A threonine, set in a loop between a phenylalanine and a glutamate, anchors our tour of a binding site on a DUF551 domain-containing protein from Haemophilus. Around it lie further aromatic and acidic side chains. Our binder is a nanobody of 113 residues, numbered sequentially along its chain. Every structure here is predicted, and every verdict on binding is calculated from those structures, not measured.

Here is the target: MSENNGWIKYDSCPPSEDGFFIAYCPEYDIPVNVAFYCADLCGFTEFTDDEVTHWQPLPQPPEE

Here is the starting nanobody: QVQLQESGGGLVQPGGSLRLSCAASGTSVSLYDHGWYRQAPGKERELVASIASNGRIKYAESVEGRFTISRDNVKNTLYLQMNSLKPEDTAMYYCRDFLTNSWGQGTQVTVSS

Structure prediction before any mutation:
Amino acid sequence: MSENNGWIKYDSCPPSEDGFFIAYCPEYDIPVNVAFYCADLCGFTEFTDDEVTHWQPLPQPPEE
Amino acid sequence: QVQLQESGGGLVQPGGSLRLSCAASGTSVSLYDHGWYRQAPGKERELVASIASNGRIKYAESVEGRFTISRDNVKNTLYLQMNSLKPEDTAMYYCRDFLTNSWGQGTQVTVSS
Repeated sequence: MSENNGWIKYDSCPPSEDGFFIAYCPEYDIPVNVAFYCADLCGFTEFTDDEVTHWQPLPQPPEE
Repeated sequence: QVQLQESGGGLVQPGGSLRLSCAASGTSVSLYDHGWYRQAPGKERELVASIASNGRIKYAESVEGRFTISRDNVKNTLYLQMNSLKPEDTAMYYCRDFLTNSWGQGTQVTVSS
């Protein structure tokens, strides 16, 4: 089954806590961004909610 | 390491104004995201305003139109201009560096009734 490559729809399931996440912003030339999500704002500090379509957690550090 | 020092708090009458400063070292107010938070007695710490590295500014609904966040890249200092102050703005105000989750010691703002 397709797992959508780890992307989570932002409008239906936004992050639940403060933190850095990968934000997908398709209207930008580089659409994959590490950005801070602020729970108090219910949004990323760098982007408006309509600029972000998906997000995912930061990858785990490499083991090797 | 990141150090943040707030100043500019004090006692002010309702309707008055204050300008808070946050002097930063070990971070760049222009290259990284920062914010102002406040904590009133008996309440949780809450975001007041944020400024992202790309210059985007956001405010809590309760302060929008009254408070203005800004930065001075030469002095590496973050500011909060607070106008039309109300008693409910009484709180300890903190600046925060989001990348390192570093906080200052805070500066007290008291709006007397």

At the outset, the binder's CDR2 lies along the target loop carrying that threonine, Thr45, while CDR3 reaches the target's Asp18, Phe20 and Phe36. Each step mutates the best design so far, the incumbent, and is judged against it.

Does changing aspartate 33 to proline, in CDR1, weaken or strengthen the predicted association? It strengthens it. The aspartate hydrogen-bonds to the target's Thr45 but puts a negative charge near Glu46. Proline instead rests against the target's Phe20, Phe36 and Thr45, so the gain plausibly comes from removing repulsion and fitting a compact ring against nonpolar surface. In the framework, Tyr37 gains a hydrogen bond to the target's Asp40 as Leu47 loses one. This variant becomes the incumbent.

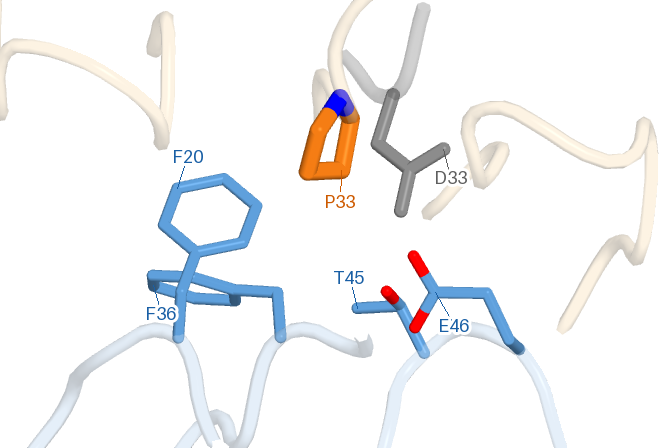
Aspartate 33 to proline, with the old side chain gray, the new one orange, and the target's Phe20, Phe36, Thr45 and Glu46 blue. Dashes in these pictures mark polar contacts in a single prediction; the text counts only contacts that most of the models share.

Suppose we can afford only variants predicted to bind better. Does arginine 96 to glutamate with phenylalanine 98 to serine, both in CDR3, qualify? No, predicted binding drops steeply. In the incumbent, Arg96 forms salt bridges with the target's Asp18 and Asp40, and Phe98 lies against Phe36 and Cys38. The variant cannot be placed reliably on the target. Charge reversal and the loss of an aromatic ring are both reasonable suspects, and we cannot separate them.

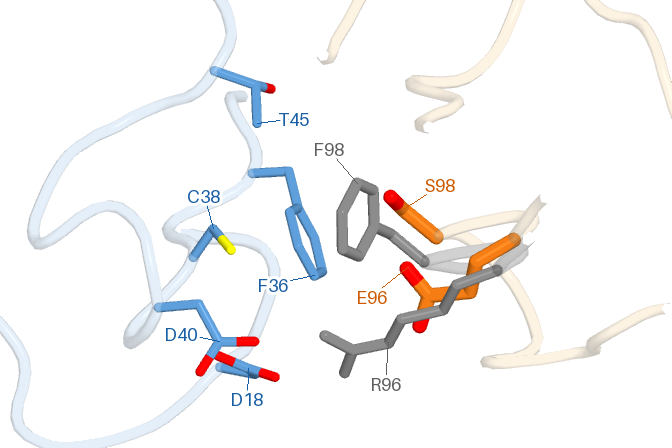
Arginine 96 to glutamate and phenylalanine 98 to serine, with the target's Asp18, Phe36, Cys38 and Asp40.

If the incumbent acquires leucine 99 to tryptophan, in CDR3, which way should binding move? Probably nowhere; the prediction is about level. Both side chains touch the target's Phe20, and the larger ring finds no new partner. We keep leucine.

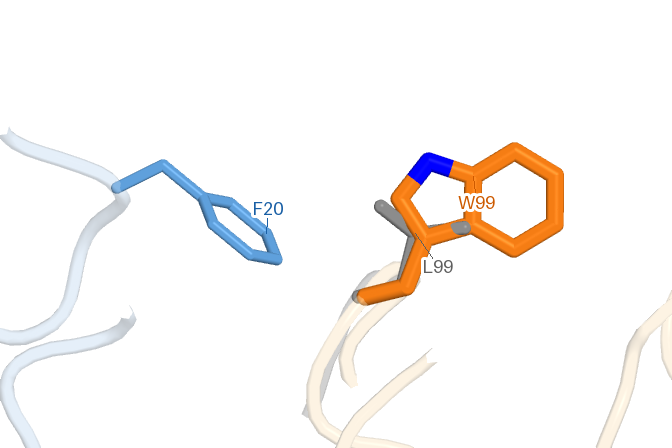
Leucine 99 to tryptophan, beside the target's Phe20.

What happens to predicted affinity when CDR2 takes serine 50 to threonine and serine 53 to proline? It rises. Ser50 only grazes the target's Leu41, whereas threonine, with its extra methyl group, nestles against Leu41 and Thr45. At position 53, a hydrogen bond to the target's Glu46 gives way to packing against that residue. A closer fit or a stiffer loop could be responsible, but neither mutation can claim the credit alone. Both join Pro33 in the new incumbent.

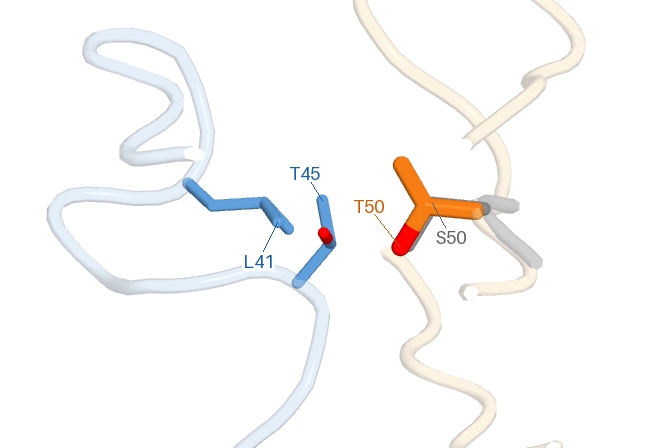
Serine 50 to threonine, with the target's Leu41 and Thr45.

Is the modelled association stronger or weaker with alanine 52 to asparagine, in CDR2? Much weaker. Alanine sits against the target's Thr45 and Glu46. Asparagine keeps those contacts and adds hydrogen bonds to Thr45, backbone included, which sounds attractive. But the binder's Pro33 comes away from the target's Phe36 and Thr45, and Tyr37 loses its hydrogen bond to Asp40. The larger side chain seems to displace its neighbors, at a cost the new bonds do not repay.

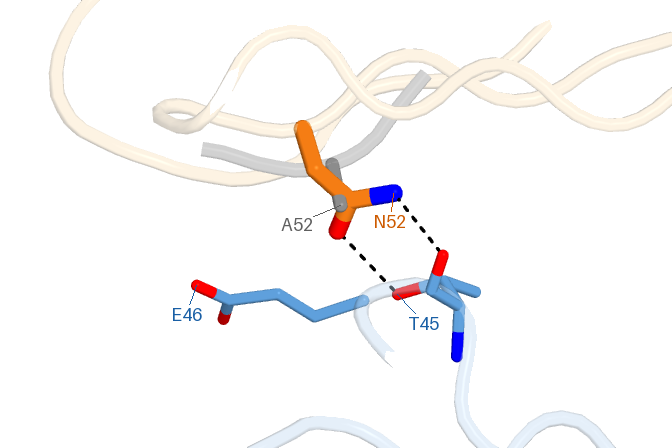
Alanine 52 to asparagine, with the target's Thr45 and Glu46.

Would phenylalanine 98 to tryptophan with leucine 99 to lysine earn a place in our budget? No, predicted binding goes down. Tryptophan preserves the contacts with the target's Phe36 and Cys38 and adds a hydrogen bond to Asp18. Lysine, however, gives up leucine's contact with Phe20 and finds no lasting partner, while the binder's Pro33 and Thr50 slip off the target's Thr45. Lost packing may explain the decline, though either mutation could contribute.

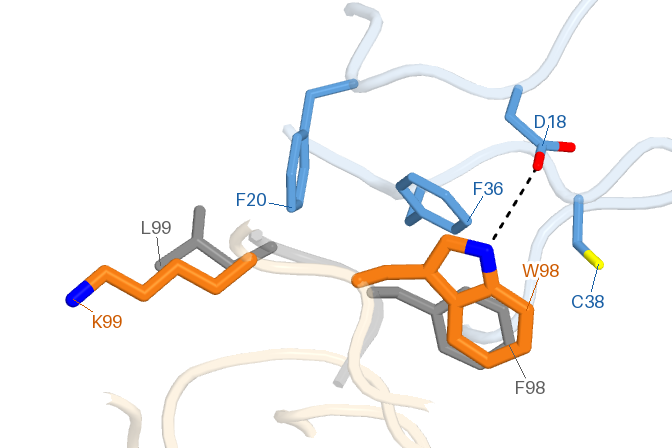
Phenylalanine 98 to tryptophan and leucine 99 to lysine, with the target's Asp18, Phe20, Phe36 and Cys38.

Imagine giving CDR1 serine 28 to isoleucine and proline 33 to asparagine. Where would binding go? Far downward, the prediction says. Neither residue at position 28 engages the target steadily. Asn33 still touches the target's Phe20 and hydrogen-bonds to Thr45 and Glu46, but loses proline's packing on Phe36 and Thr45. The binder's Arg56 also parts from the target's Tyr28, and Arg96 from Asp40. Suspicion falls on position 33, although this pair cannot settle the matter.

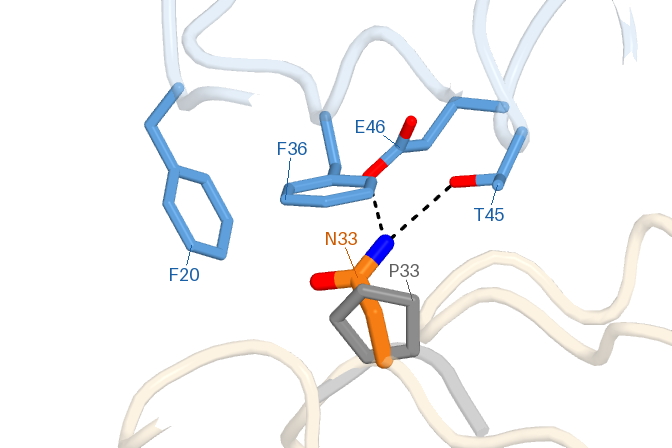
Proline 33 to asparagine, with the target's Phe20, Phe36, Thr45 and Glu46.

What does proline 33 to leucine do to computed affinity? It falls sharply. Leucine reaches the target's Phe36 and Thr45 but misses Phe20, and the binder's Tyr37 and Thr50 lose hold of the target's Asp40 and Leu41, respectively. Being nonpolar is evidently not enough here. Proline's compact shape, or its restraint on the backbone, probably matters too.

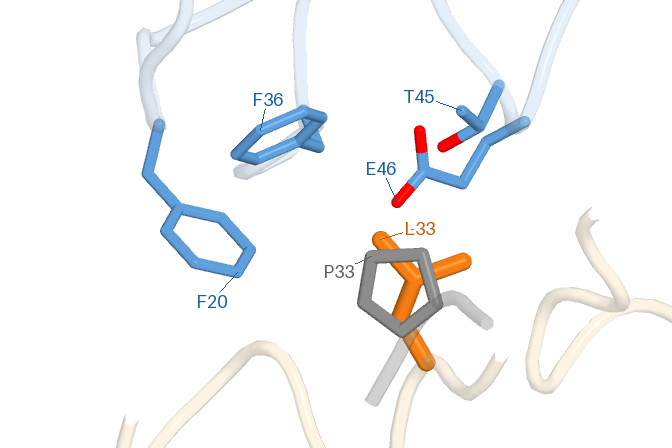
Proline 33 to leucine, with the target's Phe20, Phe36, Thr45 and Glu46.

Does lysine 58 to glutamate, in CDR2, tighten or loosen the predicted association? It loosens it. Lysine leans on the target's Leu41 and hydrogen-bonds to the backbone of Phe44 and Phe47. Glutamate keeps the Leu41 contact but cannot donate hydrogen bonds to backbone carbonyls, which is a likely reason for the loss. Nearby, the binder's Arg56 trades the target's Tyr28 and Glu51 for Phe47 and Thr48.

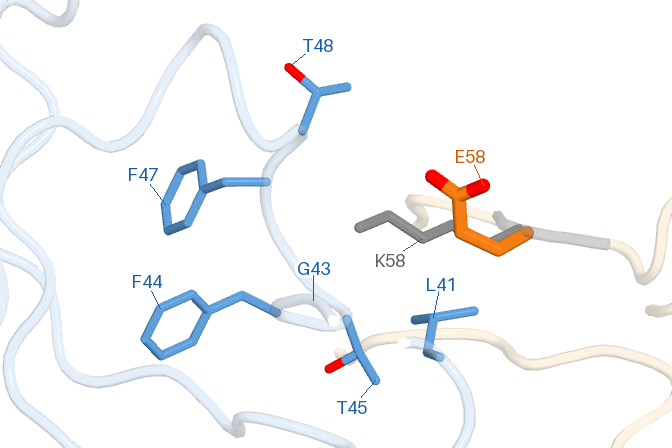
Lysine 58 to glutamate, with the target's Leu41, Phe44, Thr45 and Phe47.

If only predicted gains are worth paying for, do we buy lysine 58 to glycine with leucine 99 to tryptophan? We do not; modelled binding falls a long way. Glycine loses the backbone hydrogen bonds and scarcely reaches the target's Leu41, which the binder's Thr50 also leaves. Trp99 only brushes the target's Phe20. Since tryptophan alone makes little difference, removing the lysine is the likelier cause.

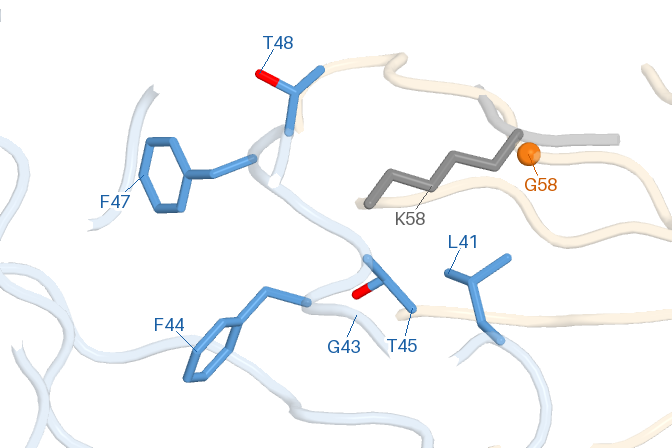
Lysine 58 to glycine, with the target's Leu41, Phe44, Thr45 and Phe47.

Were the incumbent to take threonine 50 to leucine, which way would predicted binding turn? Downward. Threonine touches both Leu41 and Thr45 on the target, while leucine keeps only Thr45. Contacts shift around it: the binder's Tyr32 takes over from Pro33 at the target's Phe20, Phe98 picks up Leu41, and Tyr37 leaves Asp40. This looks like a space too tight for the longer side chain.

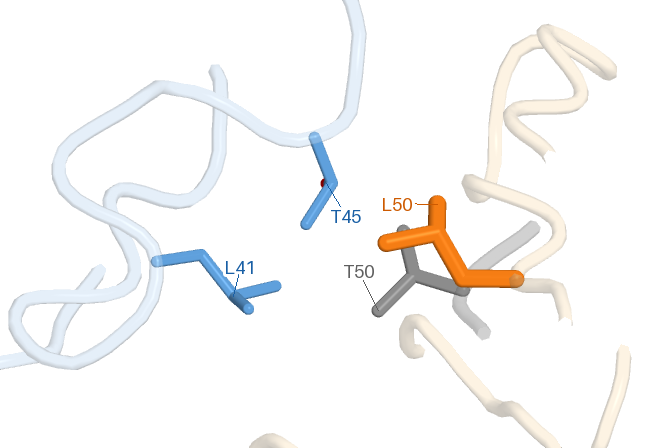
Threonine 50 to leucine, with the target's Leu41 and Thr45.

What becomes of expected affinity with proline 33 to asparagine on its own? It falls steeply. Asparagine hydrogen-bonds to the target's Thr45 and Glu46, but proline's packing against Phe20, Phe36 and Thr45 is gone, as is the salt bridge from the binder's Arg96 to the target's Asp40. So this mutation does great harm without any change at position 28. Polar bonds appear to be a poor substitute for the ring's fit.

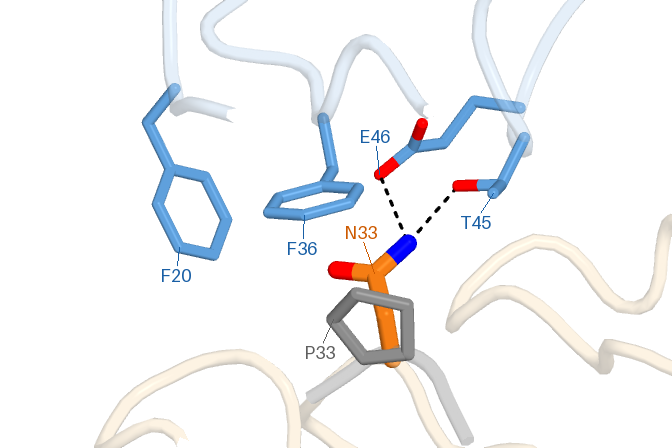
Proline 33 to asparagine as a single mutation, with the target's Phe20, Phe36, Thr45 and Glu46.

Does asparagine 54 to threonine, in CDR2, strengthen or weaken the computed association? It weakens it. Both residues lie against the target's Glu46 and hydrogen-bond to it, but threonine lacks asparagine's bond to the backbone. The binder's Pro53 also comes off Glu46, and Arg56 off Tyr28. Asparagine's particular geometry may be what seats this turn.

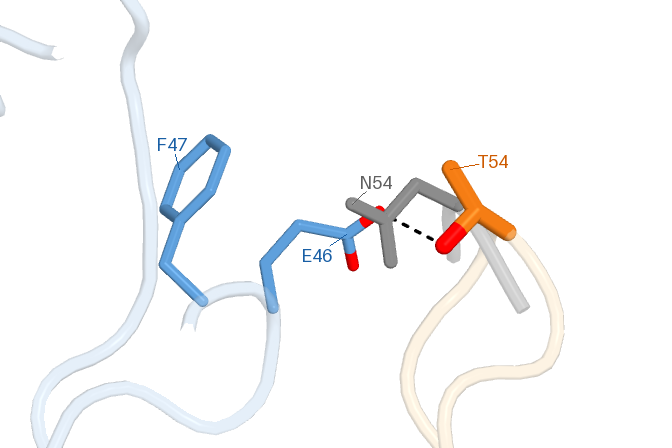
Asparagine 54 to threonine, with the target's Glu46 and Phe47.

Could we justify spending on asparagine 54 to tyrosine with leucine 99 to valine? No, predicted binding is far lower. Tyrosine touches the target's Glu46, now hydrogen-bonding through its own backbone, and the binder's Gly55 and Arg56 add bonds to that glutamate. Valine still meets the target's Phe20. Yet the binder's Pro33, Thr50 and Pro53 lose contact with the target's Phe20, Thr45 and Glu46, respectively. The loop seems to reseat at the expense of packing, though we cannot divide the blame between the mutations.

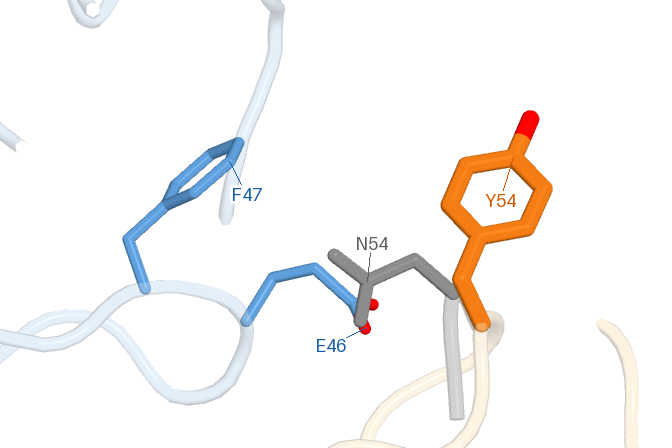
Asparagine 54 to tyrosine, with the target's Glu46 and Phe47.

Picture the incumbent with proline 33 to isoleucine and alanine 52 to arginine. Where does binding head? Steeply down, in the prediction. Both original residues are small and sit against the target's Thr45, and with both enlarged no trustworthy binding arrangement emerges. Crowding would fit the earlier steps at these positions, but we have no new contacts to confirm it.

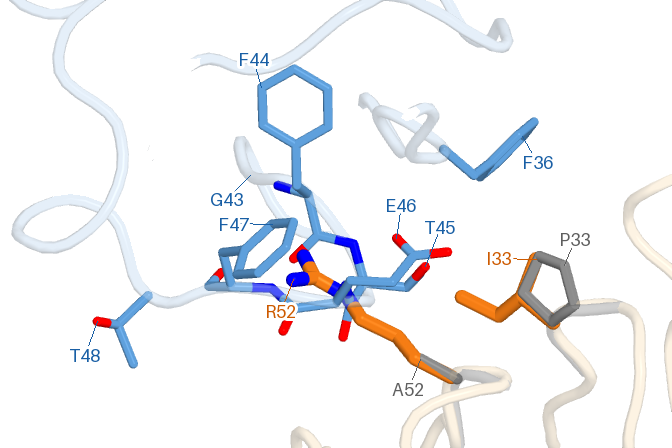
Proline 33 to isoleucine and alanine 52 to arginine, with the variant laid onto the earlier design's pose beside the target's Phe36, Thr45 and Glu46.

How does modelled affinity respond to arginine 96 to proline with phenylalanine 98 to aspartate? It drops greatly. Proline loses the salt bridges to the target's Asp18 and Asp40 and makes no stable contact in their place. Aspartate still touches the target's Phe36, but loses Cys38 and brings a negative charge close to Asp18. Both changes look ill suited to a patch of acids and nonpolar surface, though neither is tested alone.

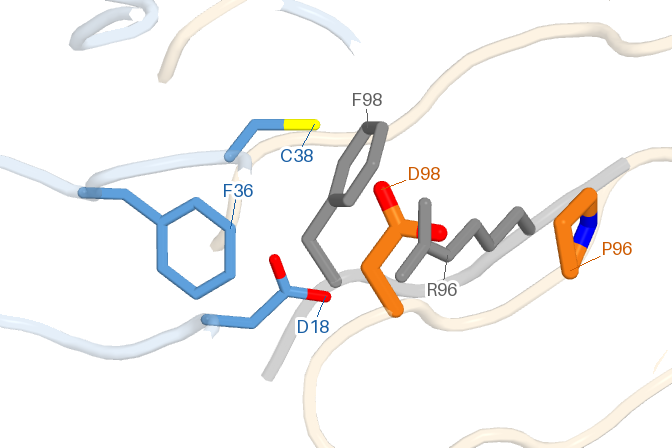
Arginine 96 to proline and phenylalanine 98 to aspartate, with the old binder laid onto the new pose beside the target's Asp18, Phe36 and Cys38.

Does arginine 56 to lysine, in CDR2, weaken or strengthen the predicted association? It does neither to any clear degree. Lysine keeps the packing against the target's Thr45 and Glu46, but loses the hydrogen bond to Tyr28 and the salt bridge to Glu51. Those bonds apparently add little, so we should hesitate to blame earlier declines on their loss. The incumbent keeps arginine.

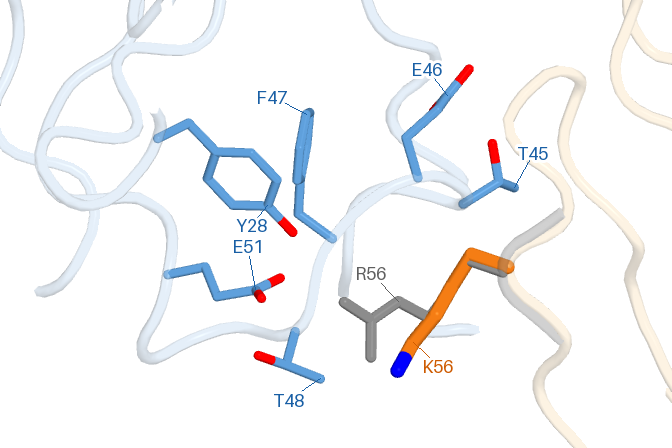
Arginine 56 to lysine, with the target's Tyr28, Thr45, Glu46 and Glu51.

The best design overall therefore carries aspartate 33 to proline, serine 50 to threonine and serine 53 to proline. It is predicted to bind far better than the starting nanobody, with a confidently modelled interface.

Here is its sequence: QVQLQESGGGLVQPGGSLRLSCAASGTSVSLYPHGWYRQAPGKERELVATIAPNGRIKYAESVEGRFTISRDNVKNTLYLQMNSLKPEDTAMYYCRDFLTNSWGQGTQVTVSS

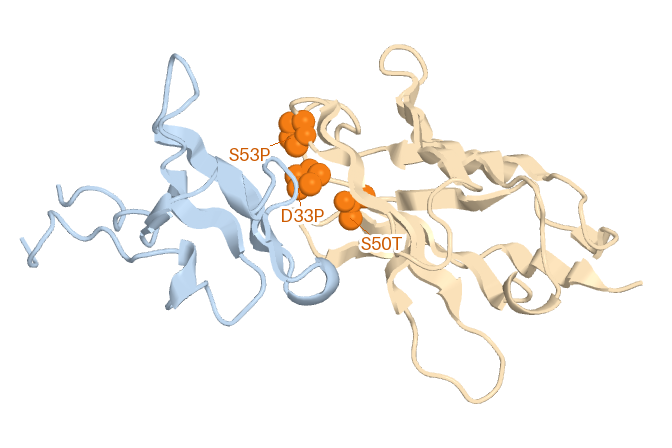
The whole final complex, with the target pale blue, the binder pale orange, and the side chains that differ from the start as orange spheres.

So what does this target want? The predictions favor compact binder residues around its Thr45: proline at 33, which also meets the target's Phe20 and Phe36, alanine at 52, and threonine at 50, supported as a pair with proline at 53. They favor Asn54 and Lys58 as hydrogen-bond donors to the backbone of the target's loop, while the binder's framework residues Tyr37 and Leu47 cover the target's Asp40.

In CDR3, they favor keeping positive Arg96 by the target's Asp18 and Asp40, and aromatic Phe98 against Phe36 and Cys38, although that evidence comes from paired mutations. There is some latitude at binder position 99, for leucine or tryptophan, and at 56, for arginine or lysine. The predictions argue against negative charge near the target's acids, extra bulk at binder positions 33, 50 and 52, and new hydrogen bonds bought at the price of close packing.